The starting design is a 76-residue helical minibinder that lays its third and fourth helices against a regulatory protein from Actinomycetes.

Target sequence: MTVAPDRPAVALRHGRDLVSPELFERLTDFCAEEYGYERSLAERIMDEALAFVDVMGRTGEGMSPSRAVDPGWHTFRLHTEEYDAFCRTRYGRFVHHTPKSRYRDRATMADAVARIRAHGFSVDESLWGTRADCNEPACCGDGPCC

Starting design: GMTFEEFLERLRELFERQMREKGLNYDLRPLFDALRAAGADDYEALFEVLMKFRRRYPGIRFGDAYTALDDYFDDN

Here is the predicted structure of the unmutated complex.
Amino acid sequence: MTVAPDRPAVALRHGRDLVSPELFERLTDFCAEEYGYERSLAERIMDEALAFVDVMGRTGEGMSPSRAVDPGWHTFRLHTEEYDAFCRTRYGRFVHHTPKSRYRDRATMADAVARIRAHGFSVDESLWGTRADCNEPACCGDGPCC
Amino acid sequence: GMTFEEFLERLRELFERQMREKGLNYDLRPLFDALRAAGADDYEALFEVLMKFRRRYPGIRFGDAYTALDDYFDDN
Repeated sequence: MTVAPDRPAVALRHGRDLVSPELFERLTDFCAEEYGYERSLAERIMDEALAFVDVMGRTGEGMSPSRAVDPGWHTFRLHTEEYDAFCRTRYGRFVHHTPKSRYRDRATMADAVARIRAHGFSVDESLWGTRADCNEPACCGDGPCC
Repeated sequence: GMTFEEFLERLRELFERQMREKGLNYDLRPLFDALRAAGADDYEALFEVLMKFRRRYPGIRFGDAYTALDDYFDDN
């Protein structure tokens, strides 16, 4: 079982702690290639997306990723065997990318950040667009949606 | 919002732009036939089509297509 991360005893966790280093590298490489990102940005996106998927799986609560983070969720989902095993092992169910019409009580980006932090994860707010001084589209994330 | 035909047109533009930039000449008809067969209201089926067809078009990045699909269904 290489999927289980080190337990976050004292320090904040990062999404990459949820998967093997080998899988994290594969996800990062795929994300960078498929979206045309610099590798360092793809790493940051994958960290946020993995934490997001974990909180969605643990809580079952409706959340949407930011535009900047969403590519990381798609990347993981496209590794179908790994994603299925991850979800099945941890949550006993598949974490679906639910269309907007299925959420009646949609969490804001600030709510999503708060929930992810509450589960012990470090959160990069620049990728969530929750920084107080965000004045430009790029501030909801380093991706093109901001 | 965006209609299904507008979504398909956006996808076609995204793929055709990359093909021109990279000198690629793929036949996109099988992909668009599969998207239409999957149905306008079935997010999972449409995503699966994009996932499966990715391998048929080496050199084409599908990231923007996945984003466009989300925008079609999940307008935030």

The binder's F47 and Y66 rest on the target helix carrying H74 and L78. On one side, the binder's R54 and the backbone of F62 and G63 hold target E34. On the other, binder Y43 and F73 lean on a target loop at P99. All structures and outcomes here are computed, and none has been confirmed by experiment.

The first candidate makes the binder change D70R. The original aspartate hydrogen-bonds to target H74 but sits near the target's own D70. Predicted binding goes up, and the change is kept. The arginine forms a salt bridge with target D70 and reaches target P99, S101 and Y103, so turning repulsion into attraction probably explains the gain.

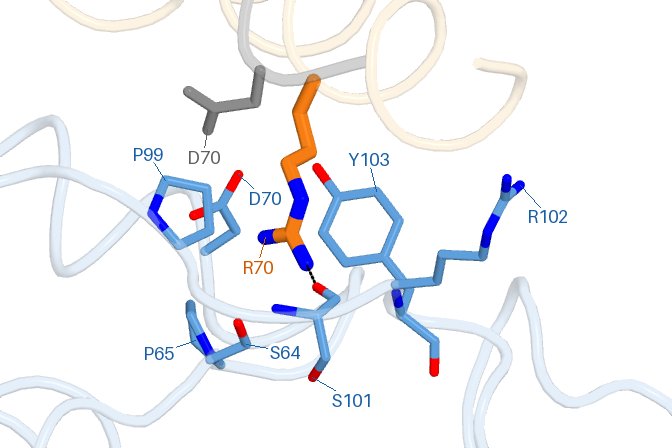
D70R near target D70, P99 and Y103, with the old side chain gray, the new one orange and target residues blue. Only one of the repeated predictions is pictured each time, with dashes for its possible hydrogen bonds; the text counts only contacts that most of the models share.

Next, F47H replaces a ring nestled against target H74, R77, L78 and H97. The modelled effect on binding is strongly unfavorable. Histidine hydrogen-bonds to target H74 but lets go of R77 and H97, suggesting that a smaller, polar ring fills this site poorly.

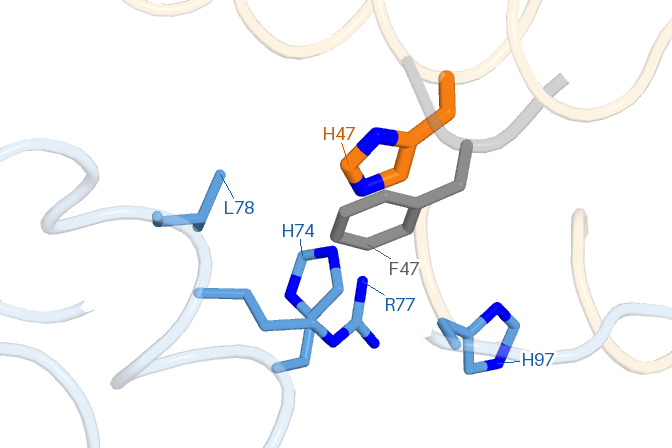
F47H among target H74, R77, L78 and H97.

M51Q+T67D+R70D changes a methionine lying on target R77 and L78, a threonine grazing target R67, and the arginine paired with target D70. This variant is predicted to bind far more weakly than the best design so far. Binder Q51 hydrogen-bonds to target T80, binder D67 makes little contact, and position 70 again sets acid beside acid. That repulsion is a plausible cause, though it is not isolated here.

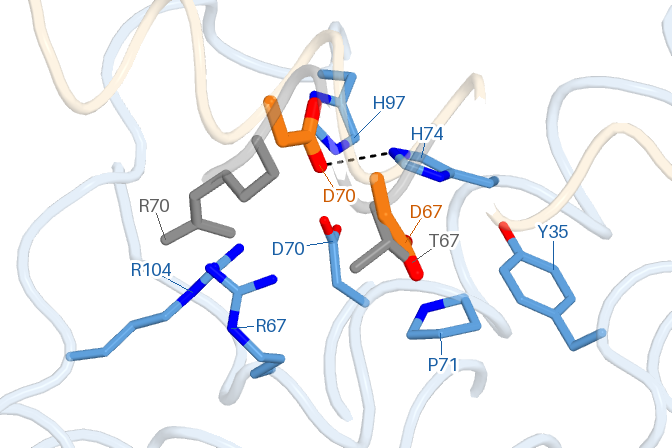
R70D and T67D near target Y35, R67, D70 and H74.

E44D shortens a glutamate that only brushes target H96, H97 and T98. With this change, affinity is expected to fall sharply. The aspartate gains a salt bridge to target R77 while binder E48 loses its own, a trade that does not readily explain so large a drop.

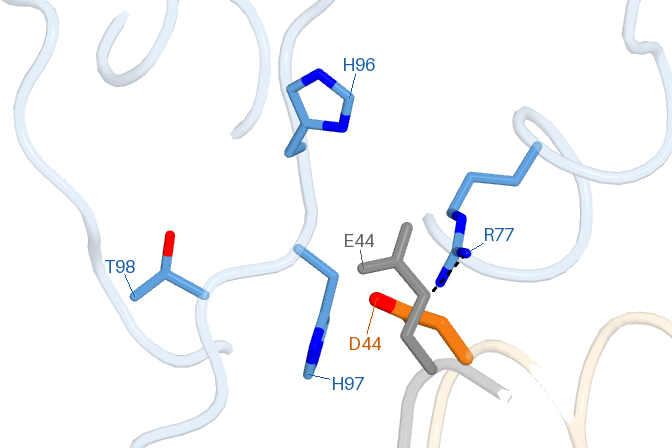
E44D beside target R77, H96 and H97.

F47Y adds a hydroxyl to the ring seated on target H74, R77, L78 and H97. Computed binding goes down steeply. Tyrosine hydrogen-bonds to target H74 but loses L78 and H97, so the site may have trouble accommodating a polar tip.

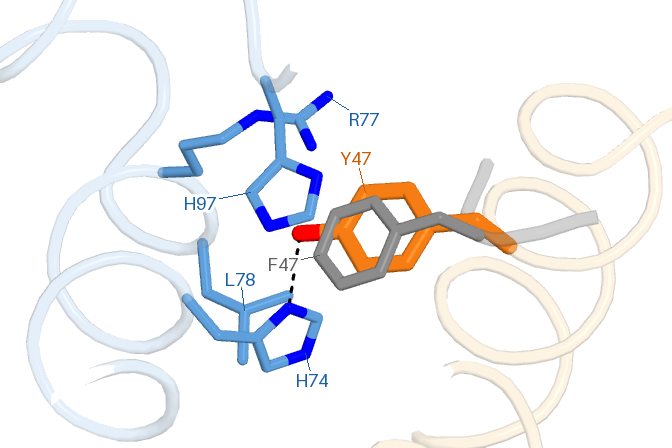
F47Y with target H74, R77, L78 and H97.

R54N swaps out an arginine that lies against target F30 and forms a salt bridge with E34. The predicted effect is unfavorable. Short, neutral asparagine scarcely reaches either residue, and the lost charge pairing and packing probably account for the decline.

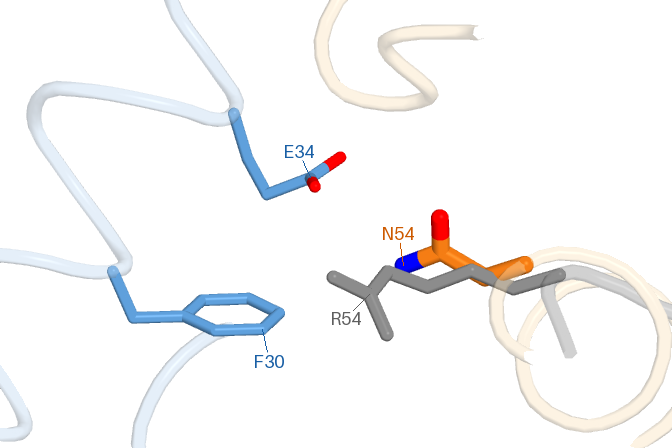
R54N next to target F30 and E34.

R61W+F62T+G63I rewrites the entrance to the fourth helix, where the arginine pairs with target E33 and the next two residues bond to target E34 through their backbone. Modelled binding is much weaker than for the best design so far. No reliable placement emerges, so there are no new contacts to inspect. Bulk in place of glycine could disrupt the close backbone approach, but any of the changes may be responsible.

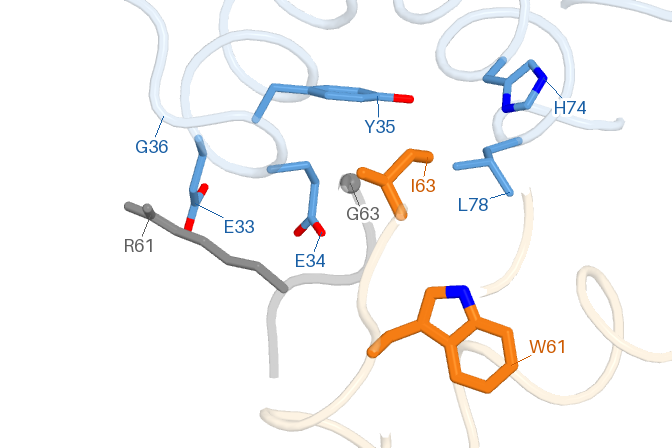
G63I and R61W with target E33, E34 and Y35.

E9R+Y66L+R70D alters a glutamate with no lasting target contact, a tyrosine on target H74 and L78, and the arginine facing target D70. Affinity is expected to decrease greatly. Binder R9 stays unengaged and the leucine keeps the tyrosine's partners, which leaves the restored acid-to-acid repulsion as the leading suspect.

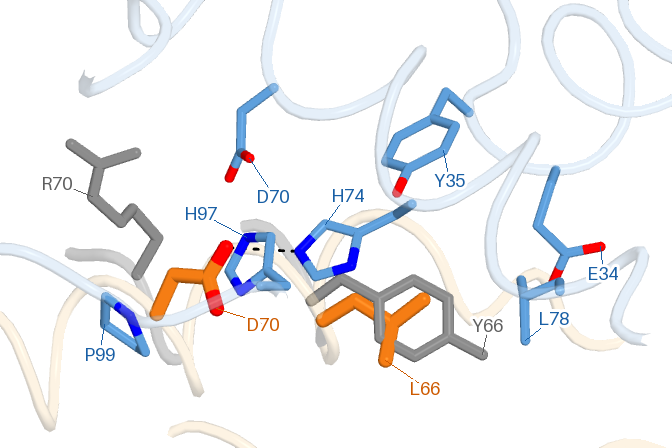
R70D and Y66L near target D70, H74 and L78.

F47L+D71L+D74E changes the ring on target H74 and L78, an aspartate paired with target R67, and another that engages target R102, Y103 and R104. Predicted binding drops a long way. The binder cannot be placed with confidence, so contacts cannot tell us which change does the harm.

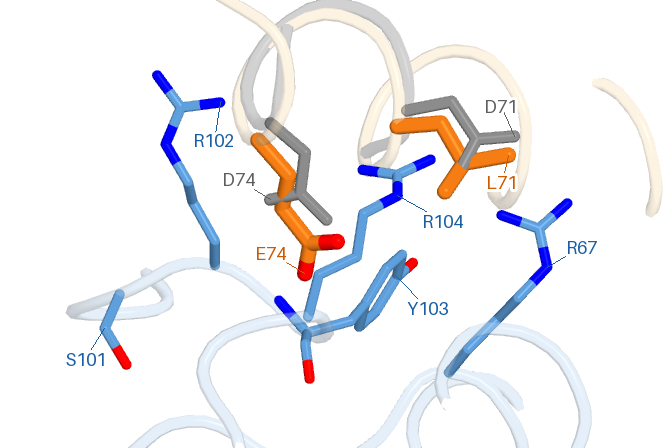
D74E and D71L laid onto the earlier design's pose, near target R67, R102 and R104.

M51A+Y66L+D74N trims the methionine on target R77 and L78 and the tyrosine on target H74 and L78, and neutralizes the aspartate paired with target R104. The computed effect is favorable, and all three join D70R in the best design so far. The alanine just skims target L78, the leucine keeps target H74, and the asparagine has no steady partner. Meanwhile, binder E44 engages target R77 and the backbone of H97. Smaller side chains may let the helices settle differently, but no single change can take the credit.

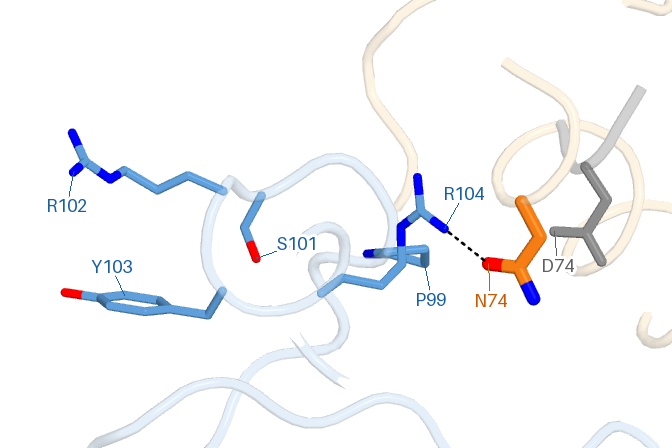
D74N beside target R102, Y103 and R104.

F47R+L66Y+R70D replaces the ring on target H74, R77 and L78, the leucine on target H74, and an arginine now touching target P65, R67 and D70. This variant's predicted binding falls far below that of the best design so far. The binder shifts, with its R47 near target R77 and its D70 near target D70. These like charges probably outweigh the tyrosine's wider packing.

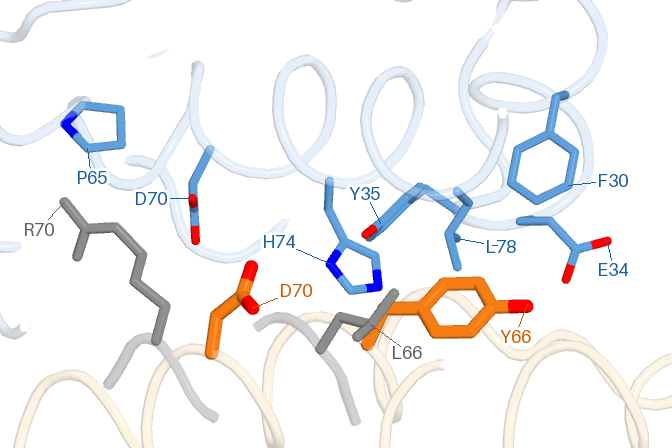
R70D and L66Y near target Y35, D70, H74 and L78.

Y43F+L66F+N74W changes a tyrosine that hydrogen-bonds to target H74, the leucine against that same histidine, and the unengaged asparagine. Affinity is expected to decrease. Binder F43 still lies on target H97 and P99 but lacks the hydrogen bond, while binder F66 and W74 add target L78 and S64, respectively. The missing hydroxyl may matter, though so may the added bulk.

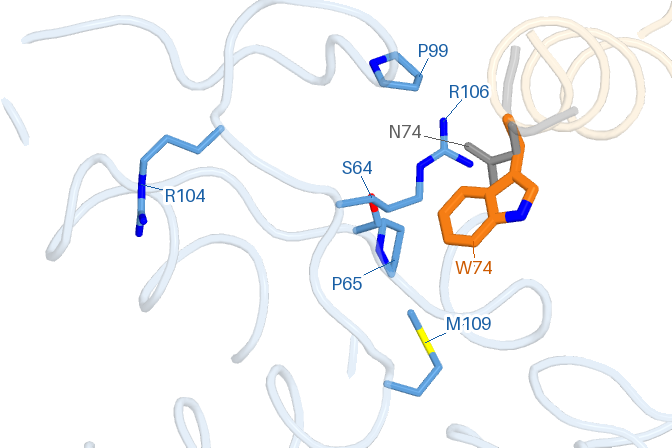
N74W near target S64, P65 and P99.

E44D returns on the current design, where the glutamate pairs with target R77 and bonds to the backbone of H97. Modelled binding stays about the same, and the glutamate is retained. Aspartate preserves the salt bridge and hydrogen-bonds to target H96, apparently an even exchange. The contrast with its earlier result shows how much a change can depend on the surrounding sequence.

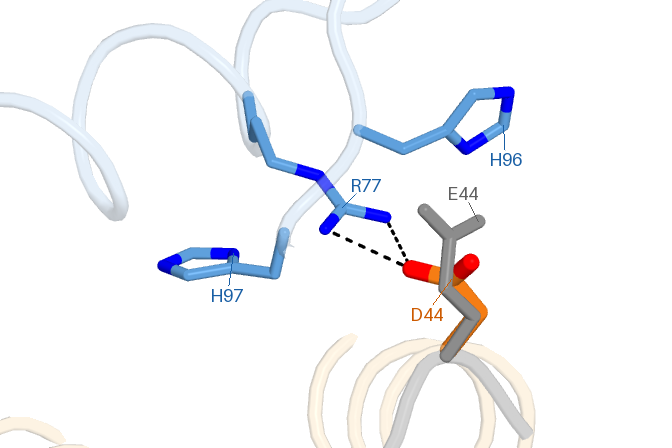
E44D with target R77, H96 and H97.

D71W removes the aspartate that forms a salt bridge with target R67. Its predicted effect on binding is unfavorable. Tryptophan lies against that arginine, while binder R70 loses touch with it. Packing seems a poor substitute for an opposite charge here.

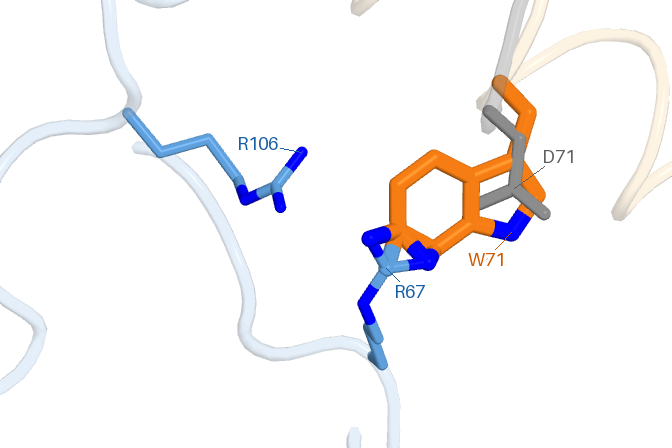
D71W near target R67 and R106.

Y43R replaces the tyrosine that bonds to target H74 and rests on H97 and P99. Computed binding is far weaker than for the best design so far. No dependable pose results, but a flexible, charged chain plausibly cannot stand in for the flat ring and its hydroxyl.

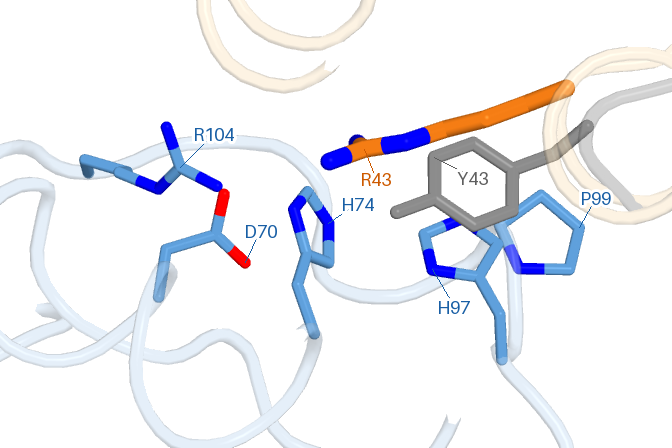
Y43R with target H74, H97 and P99.

F62R changes a residue that holds target E34 through its backbone. With arginine there, affinity is predicted to fall. The backbone bond survives, and the side chain adds a salt bridge to target E34 and contact with L78. However, binder R54 leaves target F30, so the arginines may be competing for space.

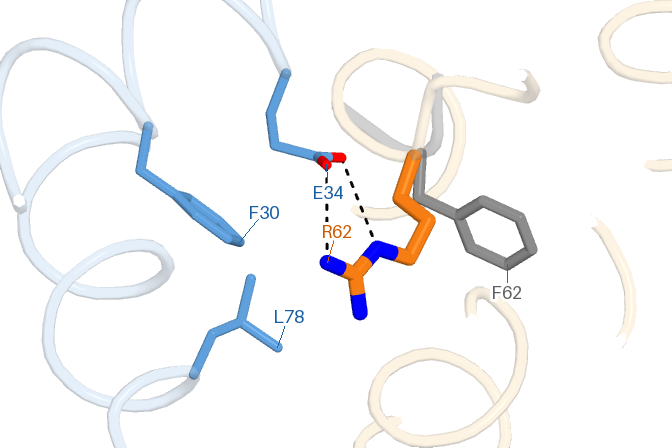
F62R near target F30, E34 and L78.

F47Y is tried again, with the phenylalanine now on target H74, R77 and L78. Predicted binding goes down sharply. Tyrosine keeps those partners and adds hydrogen bonds to the target backbone, so the contacts alone do not explain the loss. Burying a hydroxyl may cost more than those bonds repay.

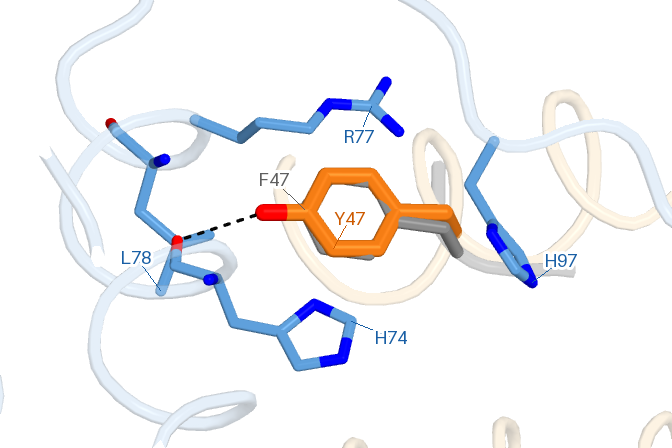
F47Y against target H74, R77 and L78.

The best design overall is D70R+M51A+Y66L+D74N. It has a confidently modelled interface and is predicted to bind far better than the starting design.

Final design: GMTFEEFLERLRELFERQMREKGLNYDLRPLFDALRAAGADDYEALFEVLAKFRRRYPGIRFGDALTALRDYFNDN

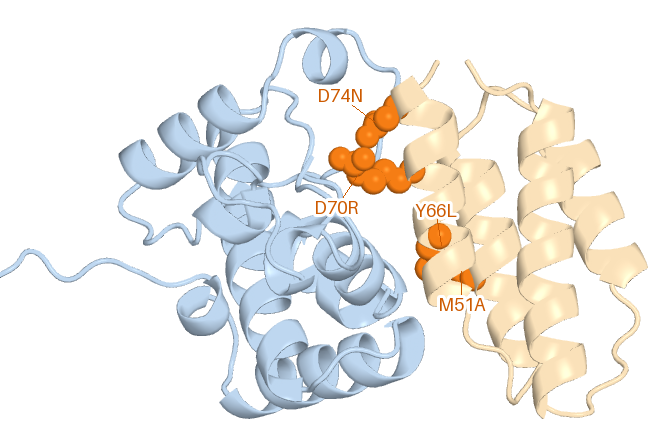
The final complex, with the target pale blue, the binder pale orange and side chains that differ from the start as orange spheres.

For this target, the predictions favor a binder with phenylalanine at 47 against target H74, R77 and L78, and tyrosine at 43 spanning target H74, H97 and P99. Around those rings they favor complementary charges: arginine at 70 near target D70, arginine at 54 for target E34, and aspartate at 71 for target R67. The best design also meets target R77 with acids at 44 and 48, and holds target E33 and E34 with its R61, F62 and G63. Smaller side chains at 51 and 66 and a neutral one at 74 are supported only as a set.

The predictions argue against polar rings at binder position 47, an acid at 70, arginine at 43 or 62, tryptophan at 71, and rebuilding 61 to 63 wholesale. An extra hydrogen bond or salt bridge is not enough on its own to improve predicted binding.